# A nanobody against the strand edge of an Azospirillum OmpA family protein

The binder covers an exposed β-strand at the start of the target chain, together with the face of a neighbouring helix. The target is an OmpA family protein from Azospirillum, possibly a single domain of it.

Target sequence: MELLTVLFDGTATALPEPAQTRLDTIAERMNANPQLRLQIRSYASGTPETAREARQLSLARALAVRERLGTAGIASTRVDIRAMGMEAAGGAPDRLDVEFLNQ

Starting nanobody: QVKLQQSGGGLVQPGGSLRLSCAASESDLNVIQRGWYRQAPGNQRELVATISSGGIINYADSVKGRFTISRDNAKNTVYLQMNNLEPGDTAVYYCNLIERLSPTVKLHYWGQGTQVTVSS

Predicted starting complex, target first:
């Protein structure tokens, strides 16, 4: 069940301020309920020739989210990262989605 | 925090009708879309119907002509009228609200789910 979608321009990896504020709220819920786990699916546009770079960019985007959650007290073992690169079957090709796992 | 409260649903015979409702707890959101999704056992959640803030409506092919999405902005509620129900419509139905927080950030909200069972 999706909670947050963030769009990126070009090769950007920085989280916009509204996303940072929402992640702090998500972290508060997770601190109050230790069983909650998150999954981050991240994507980056590219070409077949740049597929590796796209996957690396998508990973950097997801790591920015995990880092923010970490400063808010969430252990990295509670955050599952799926760096999907160019595998956006639908939706914006430069984005990430945050959701709770198996609620 | 916004909560979506669903009502309606239940058991109905093939050919019957049901109306689902989904009320949002807050009205001062930049809502860009309301929608209905469903999930049958063993399947992924699938889109049923959406309505944009501008009134653009989309339906899944499997429900076109039988289901109607509508909204009442005064009650902050979205509805799904389901006519000519078939056993294949049996699922848990979830309402959805998408809020645009900024040009680059969207928040997703989901209702608790309502069981619809179509069986003779």
């Amino acid at each position: 069940m999706e909670l947050l979608t963030v769009l990126f321009d070009g090769t950007a990896t920085a989280l916009p301020e509204p996303a940072q504020t929402r992640l702090d709220t998500i972290a508060e819920r997770m601190n109050a309920n230790p069983q909650l786990r998150l999954q981050i699916r991240s994507y980056a546009s590219g070409t077949p020739e740049t597929a590796r770079e796209a996957r690396q960019l998508s990973l950097a985007r997801a790591l920015a989210v995990r880092e923010r959650l970490g400063t808010a007290g969430i252990a990295s073992t509670r955050v599952d990262i799926r760096a999907m690169g160019m595998e956006a079957a639908g939706g914006a090709p430069d984005r990430l989605d945050v959701e709770f796992l198996n609620q | 925090q916004v909560k979506l409260q669903q009502s309606g649903g239940g058991l109905v015979q093939p050919g019957g009708s049901l109306r689902l409702s989904c009320a949002a707890s807050e009205s001062d959101l930049n809502v860009i879309q309301r929608g209905w999704y469903r999930q049958a056992p063993g399947n992924q959640r699938e889109l049923v119907a959406t309505i944009s803030s501008g009134g653009i409506i989309n339906y899944a092919d499997s429900v076109k002509g039988r289901f109607t999405i509508s909204r009442d902005n005064a009650k902050n509620t979205v509805y799904l009228q389901m006519n000519n129900l078939e056993p294949g419509d049996t699922a848990v139905y979830y309402c959805n609200l998408i809020e645009r927080l900024s040009p680059t950030v969207k928040l997703h909200y989901w209702g608790q789910g309502t069981q619809v069972t179509v069986s003779s």

None of these binders has been made or tested; all structures and outcomes are computed. Residues are numbered sequentially along each chain, without an antibody scheme.

Initially, the binder's CDR3 loop runs alongside the strand: Thr104, Lys106 and His108 form backbone hydrogen bonds with target Leu7, Thr5 and Leu3, respectively. Binder Leu101, Val105 and Leu107 face the helix, while framework Trp110 meets target Met1 and Glu2.

Each variant builds on the best design so far, the working design. Mutations are all in the binder, in CDR3 unless noted.

## Variant 1

If we introduce Leu101→Asn/Thr104→Ala, should we expect the binder to improve?

Result: No, expect a decline. Leu101 rests against target Pro18, whereas Asn only grazes target Arg22. Ala104 keeps the backbone bond but shifts its packing from target Leu7 to Pro16, and binder Val105 and His108 lose some packing. Reduced nonpolar contact may be the cost.

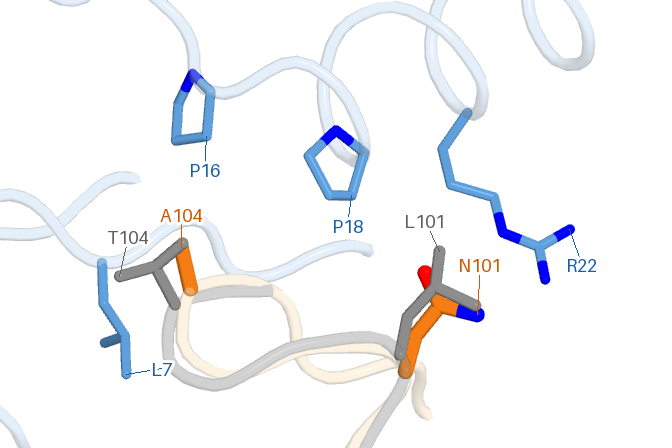
Leu101→Asn/Thr104→Ala, with old side chains gray and new ones orange, beside target Leu7, Pro16, Pro18 and Arg22 in blue. Each close-up shows one of several predicted models, with close polar atoms joined by dashes; the text follows the consensus of the predictions, so the two can differ.

## Variant 2

Is Thr104→Ser/Leu107→Arg predicted to strengthen or weaken binding?

Result: It is predicted to weaken it greatly. No reliable pose emerges. Leu107 lies against target Arg22, so an arginine here plausibly brings two positive charges together, though Ser104 may also contribute.

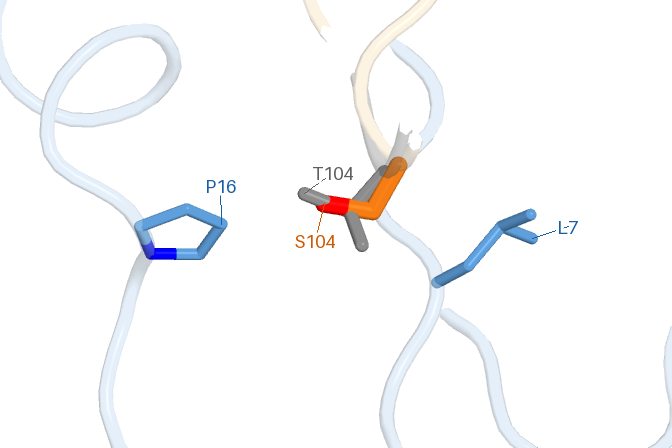
Thr104→Ser overlaid on the earlier pose, near target Leu7 and Pro16.

## Variant 3

What happens to binding if we go with Lys106→Leu/His108→Phe?

Result: Predicted binding improves, and this becomes the working design. Leu106 preserves the backbone bond and packing with target Thr5. Phe108 gives up histidine's hydrogen bond to that threonine, still covers target Glu2, Leu3 and Leu4, and gains a bond from its backbone to target Arg22. Nonpolar side chains may shelter the paired strands better, but neither mutation can take sole credit.

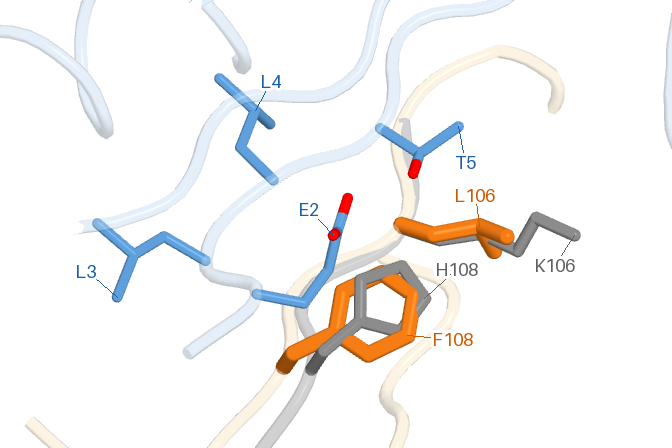
Lys106→Leu/His108→Phe along target Glu2, Leu3, Leu4 and Thr5.

## Variant 4

Should we expect Pro103→Gly/Phe108→Tyr to improve the binder?

Result: No, a decline is expected. The binder adopts a different pose, with Tyr108 meeting target Arg82, Ala83 and Met84. Gly103 loses proline's faint contact with target Leu7. A more flexible loop or the added hydroxyl could favor this move.

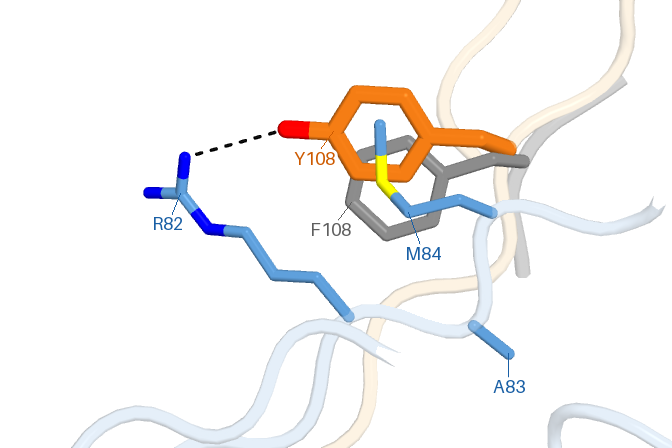
Phe108→Tyr near target Arg82, Ala83 and Met84, with the old binder overlaid on the new pose.

## Variant 5

Is Leu101→Ile/Pro103→Lys predicted to strengthen or weaken binding?

Result: It is predicted to strengthen it, and both mutations carry forward. Ile101 touches target Pro18 more lightly than leucine does, and Lys103, like proline, only brushes target Leu7. These contacts do not explain the gain.

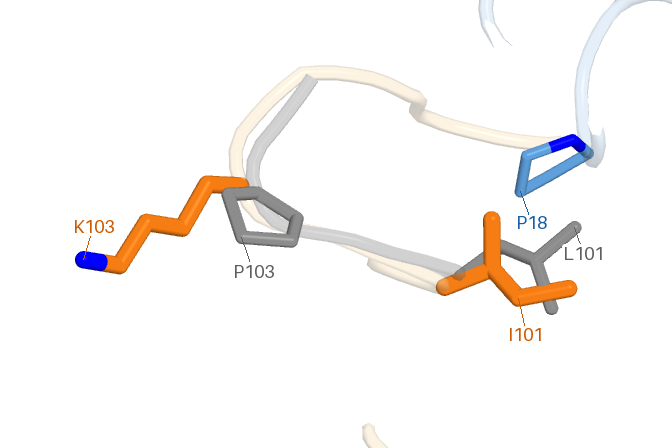
Leu101→Ile/Pro103→Lys with target Pro18.

## Variant 6

What happens with Ile101→Leu/Val105→Ile/Leu106→Ser/Phe108→Lys?

Result: Predicted binding gets much weaker. The binder cannot be placed with confidence. In the working design, Val105 fits against target Pro16, Pro18 and Ala19, while Leu106 and Phe108 cover the strand. A larger residue at 105 might crowd the helix, and Ser106 and Lys108 offer less nonpolar surface.

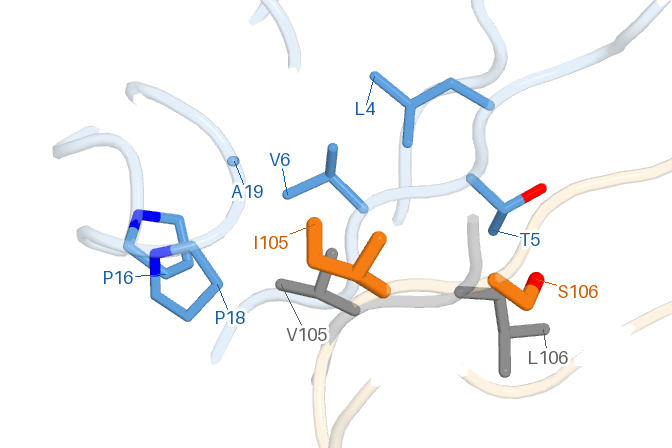
Val105→Ile/Leu106→Ser with target Leu4, Thr5, Val6, Pro16, Pro18 and Ala19.

## Variant 7

If we introduce Leu106→Tyr/Phe108→Asn, should the binder improve?

Result: No, expect a steep decline. Both positions still pair with the strand, but Tyr106 leans on target Leu7 instead of Thr5, and Asn108 loses the packing against target Leu3 and Leu4. Binder Trp110 also loses its bond to target Glu2. Backbone pairing alone appears insufficient.

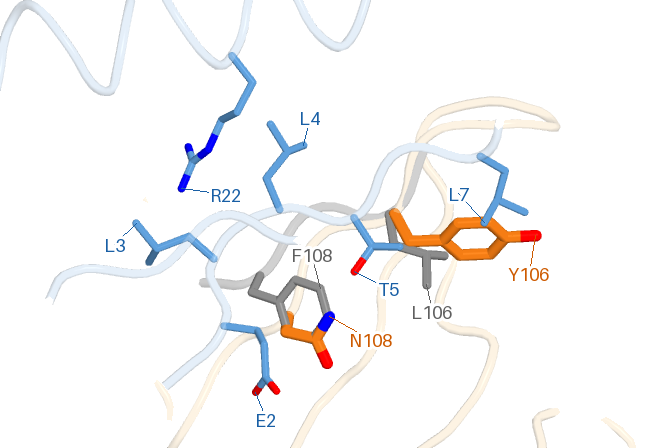
Leu106→Tyr/Phe108→Asn beside target Glu2 through Thr5, Leu7 and Arg22.

## Variant 8

Is Leu107→Pro/Tyr109→Leu expected to strengthen or weaken binding?

Result: It is expected to weaken it sharply. Pro107 still contacts target Arg22, but the bond from Phe108's backbone to that arginine disappears. Position 109 trades a glancing contact with target Arg22 for one with Glu2. Proline's constrained backbone may distort the binder's strand.

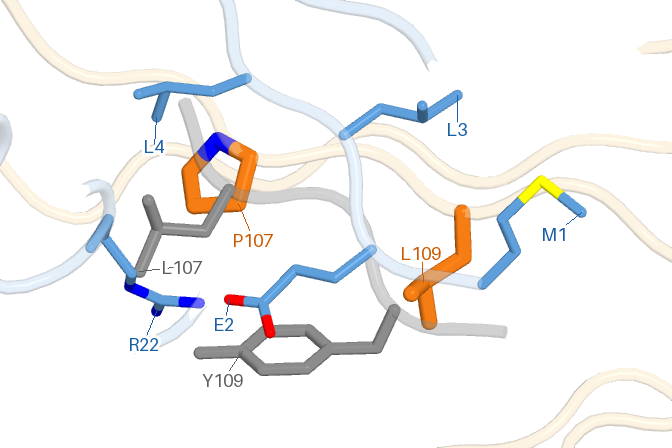
Leu107→Pro/Tyr109→Leu near target Met1 through Leu4 and Arg22.

## Variant 9

What does Phe108→Met/Tyr109→Phe do to binding?

Result: Computed binding gets far weaker. Met108 holds target Leu3 but lets go of Glu2, Leu4 and Arg22. Although Phe109 picks up target Glu2, binder Trp110 loses its hold on Met1 and Glu2. A flexible chain at 108 seems a poor substitute for a flat ring.

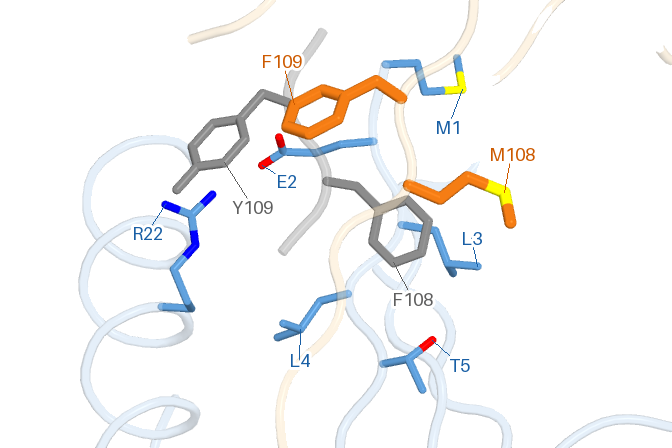
Phe108→Met/Tyr109→Phe beside target Met1 through Thr5 and Arg22.

## Variant 10

Should we expect an improvement from Thr104→Gly/Phe108→His?

Result: No, expect no meaningful change, so the working design stays. Gly104 loses the packing against target Leu7 but keeps the backbone bond. His108 covers target Glu2, Leu3 and Leu4 as phenylalanine does, and bonds to Thr5 in place of Arg22. This suggests that either ring serves, and that 104 works mainly through its backbone.

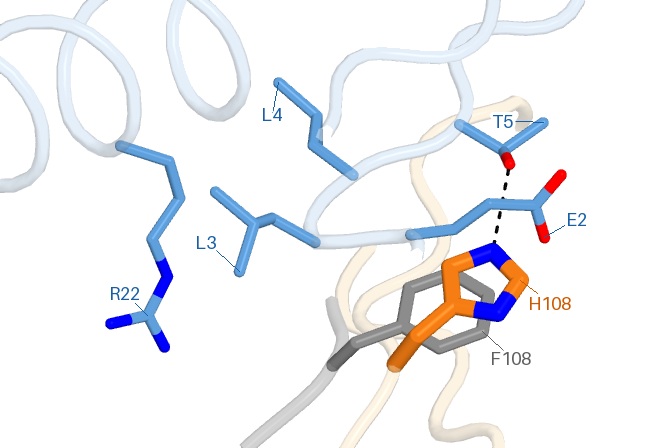
Phe108→His with target Glu2 through Thr5 and Arg22.

## Variant 11

Is Asn30→Asp/Ile57→Thr/Thr104→Arg/Phe108→Glu predicted to strengthen or weaken binding?

Result: It is predicted to weaken it greatly. Positions 30 in CDR1 and 57 in CDR2 have no lasting target contact before or after. Arg104 gains a salt bridge with target Asp9, but Glu108 loses the packing against target Glu2 and Leu4. Replacing the ring with a negative charge near that glutamate probably outweighs the new bridge.

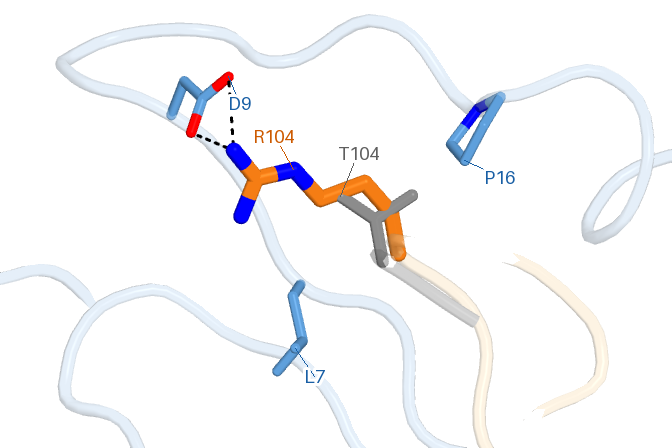
Thr104→Arg beside target Leu7, Asp9 and Pro16.

## Variant 12

What happens if we go with Ile56→Thr/Lys103→Arg/Leu106→Pro/Phe108→Asp?

Result: Predicted binding falls steeply. There is no dependable pose to inspect. Ile56 in CDR2 and Lys103 have little or no contact to lose, so the likelier causes are Pro106, which lacks the backbone NH used in strand pairing, and Asp108, which replaces the ring with a charge.

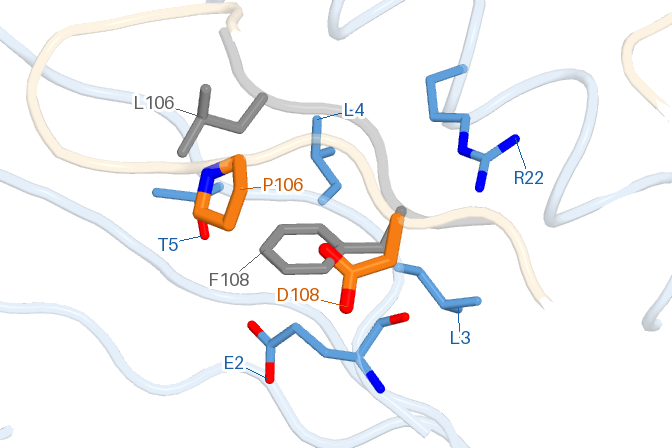
Leu106→Pro/Phe108→Asp overlaid on the earlier pose, beside target Glu2 through Thr5 and Arg22.

## Variant 13

If we introduce Lys103→Pro/Leu106→Ser, should we expect a better binder?

Result: No, expect a large decline. The pose changes: Ser106 pairs with the backbone of target Ile81 and Ala83 instead of Thr5, and Pro103 makes no persistent contact. Since earlier designs hold the original pose with Pro103, the small, polar serine is the stronger suspect.

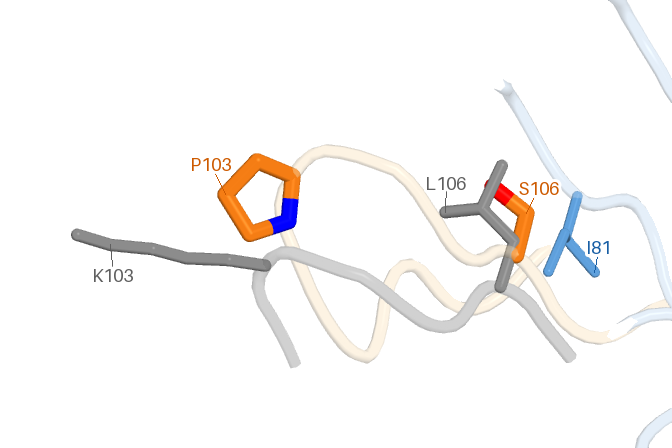
Lys103→Pro/Leu106→Ser near target Ile81, with the old binder overlaid on the new pose.

## Variant 14

Is Glu99→Arg/Ile101→Pro/Thr104→Ala/Leu106→Ile predicted to strengthen or weaken binding?

Result: It is predicted to strengthen it, and all four mutations enter the working design. Pro101 turns a light touch on target Pro18 into packing. Ala104 keeps only the backbone bond to target Leu7, while Ile106 retains both bond and packing with target Thr5. Position 99 still has no steady contact, but binder Gln1 and Tyr109 now rest against target Thr25 and Arg22, respectively. Fuller helix coverage and β-branched isoleucine's preference for strands may both help.

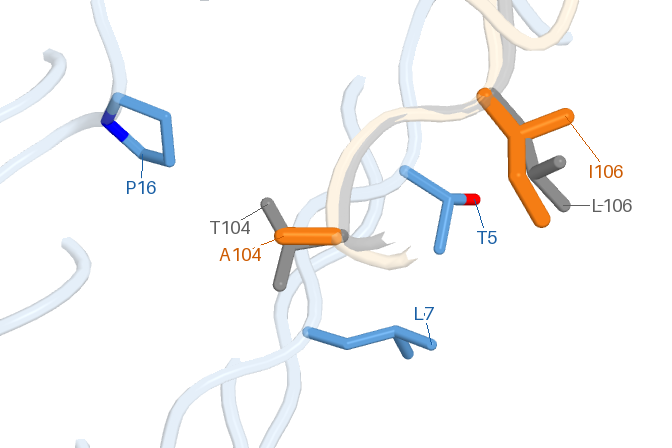
Thr104→Ala/Leu106→Ile beside target Thr5, Leu7 and Pro16.

## Variant 15

What happens to binding with Ala104→Thr/Phe108→Arg?

Result: Modelled binding gets weaker. Thr104 adds contact with target Pro16. Arg108 bonds to target Thr5 but no longer covers Glu2 and Leu4. Binder Gln1 and Pro101 lose their helix packing, and binder Arg99 sits near the likewise positive target Arg22. Lost packing and repulsion could both contribute.

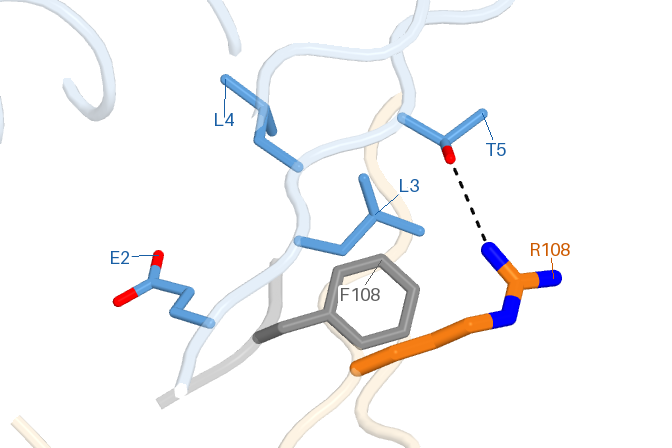
Phe108→Arg along target Glu2 through Thr5.

## Variant 16

Should Pro101→Leu/Ala104→Thr/Val105→Pro/Ile106→Ser improve the binder?

Result: No, expect a severe decline. No trustworthy pose is found. Leu101 and Thr104 are tolerated in the starting design, which points toward Pro105 and Ser106. They may disrupt the segment that meets both the target helix and target Thr5.

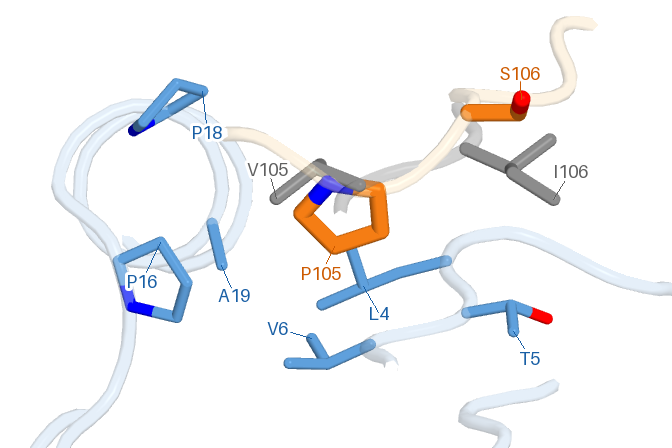
Val105→Pro/Ile106→Ser overlaid on the earlier pose, near target Leu4 through Val6, Pro16, Pro18 and Ala19.

## Variant 17

Is Pro101→Thr/Val105→Thr/Ile106→Leu/Phe108→Tyr predicted to strengthen or weaken binding?

Result: It is predicted to weaken it greatly. The binder's placement becomes uncertain. Leu106 is tolerated earlier, but the threonines bring hydroxyls to the nonpolar patch around target Pro18, and Tyr108 adds another beside the strand. Burying these groups without partners may be costly.

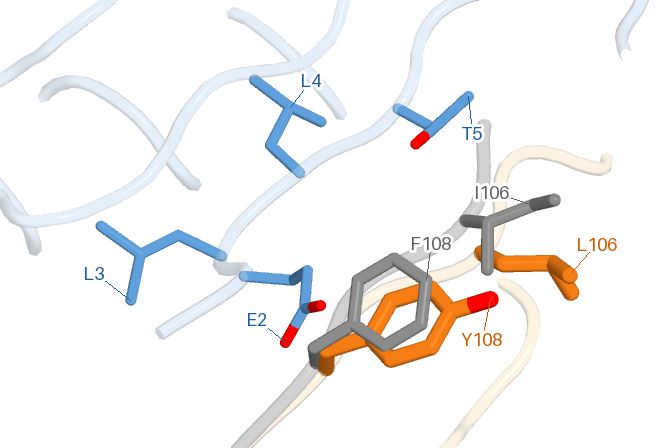
Ile106→Leu/Phe108→Tyr overlaid on the earlier pose, along target Glu2 through Thr5.

## What this target wants

The best design is variant 14, with a confidently modelled interface and far better predicted binding than the start. It carries Glu99→Arg/Leu101→Pro/Pro103→Lys/Thr104→Ala/Lys106→Ile/His108→Phe.

Final sequence: QVKLQQSGGGLVQPGGSLRLSCAASESDLNVIQRGWYRQAPGNQRELVATISSGGIINYADSVKGRFTISRDNAKNTVYLQMNNLEPGDTAVYYCNLIRRPSKAVILFYWGQGTQVTVSS

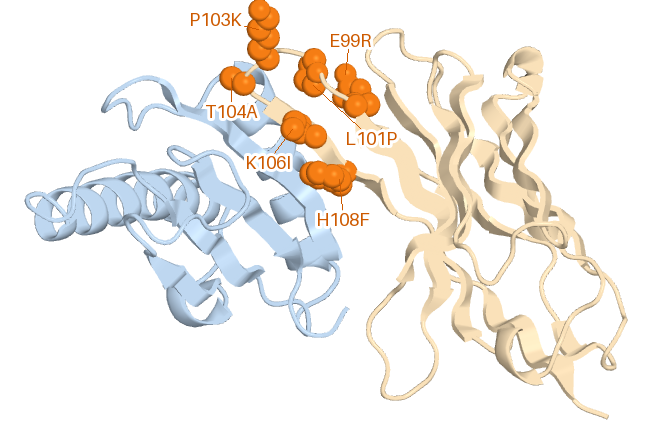
The final complex, with the target pale blue, the binder pale orange and side chains changed from the start as orange spheres.

Every variant changes several residues, so preferences at single positions are inferences. The predictions favor a CDR3 strand whose positions 104, 106 and 108 pair with target Leu7, Thr5 and Leu3. Position 104 can be small, 106 does best with Ile or Leu, and 108 with a Phe or His ring spanning target Glu2 through Leu4.

Against the helix, they favor nonpolar binder residues: Pro101 and Val105 around target Pro18, and Leu107 along target Arg22, joined there by Tyr109. Framework Arg45, Tyr94 and Trp110 cover target Met1, and binder Gln1 bonds to target Thr25.

The predictions disfavor designs with proline at binder positions 105 through 107, Ser or Tyr at 106, Arg at 107, or a tyrosine or ringless side chain at 108.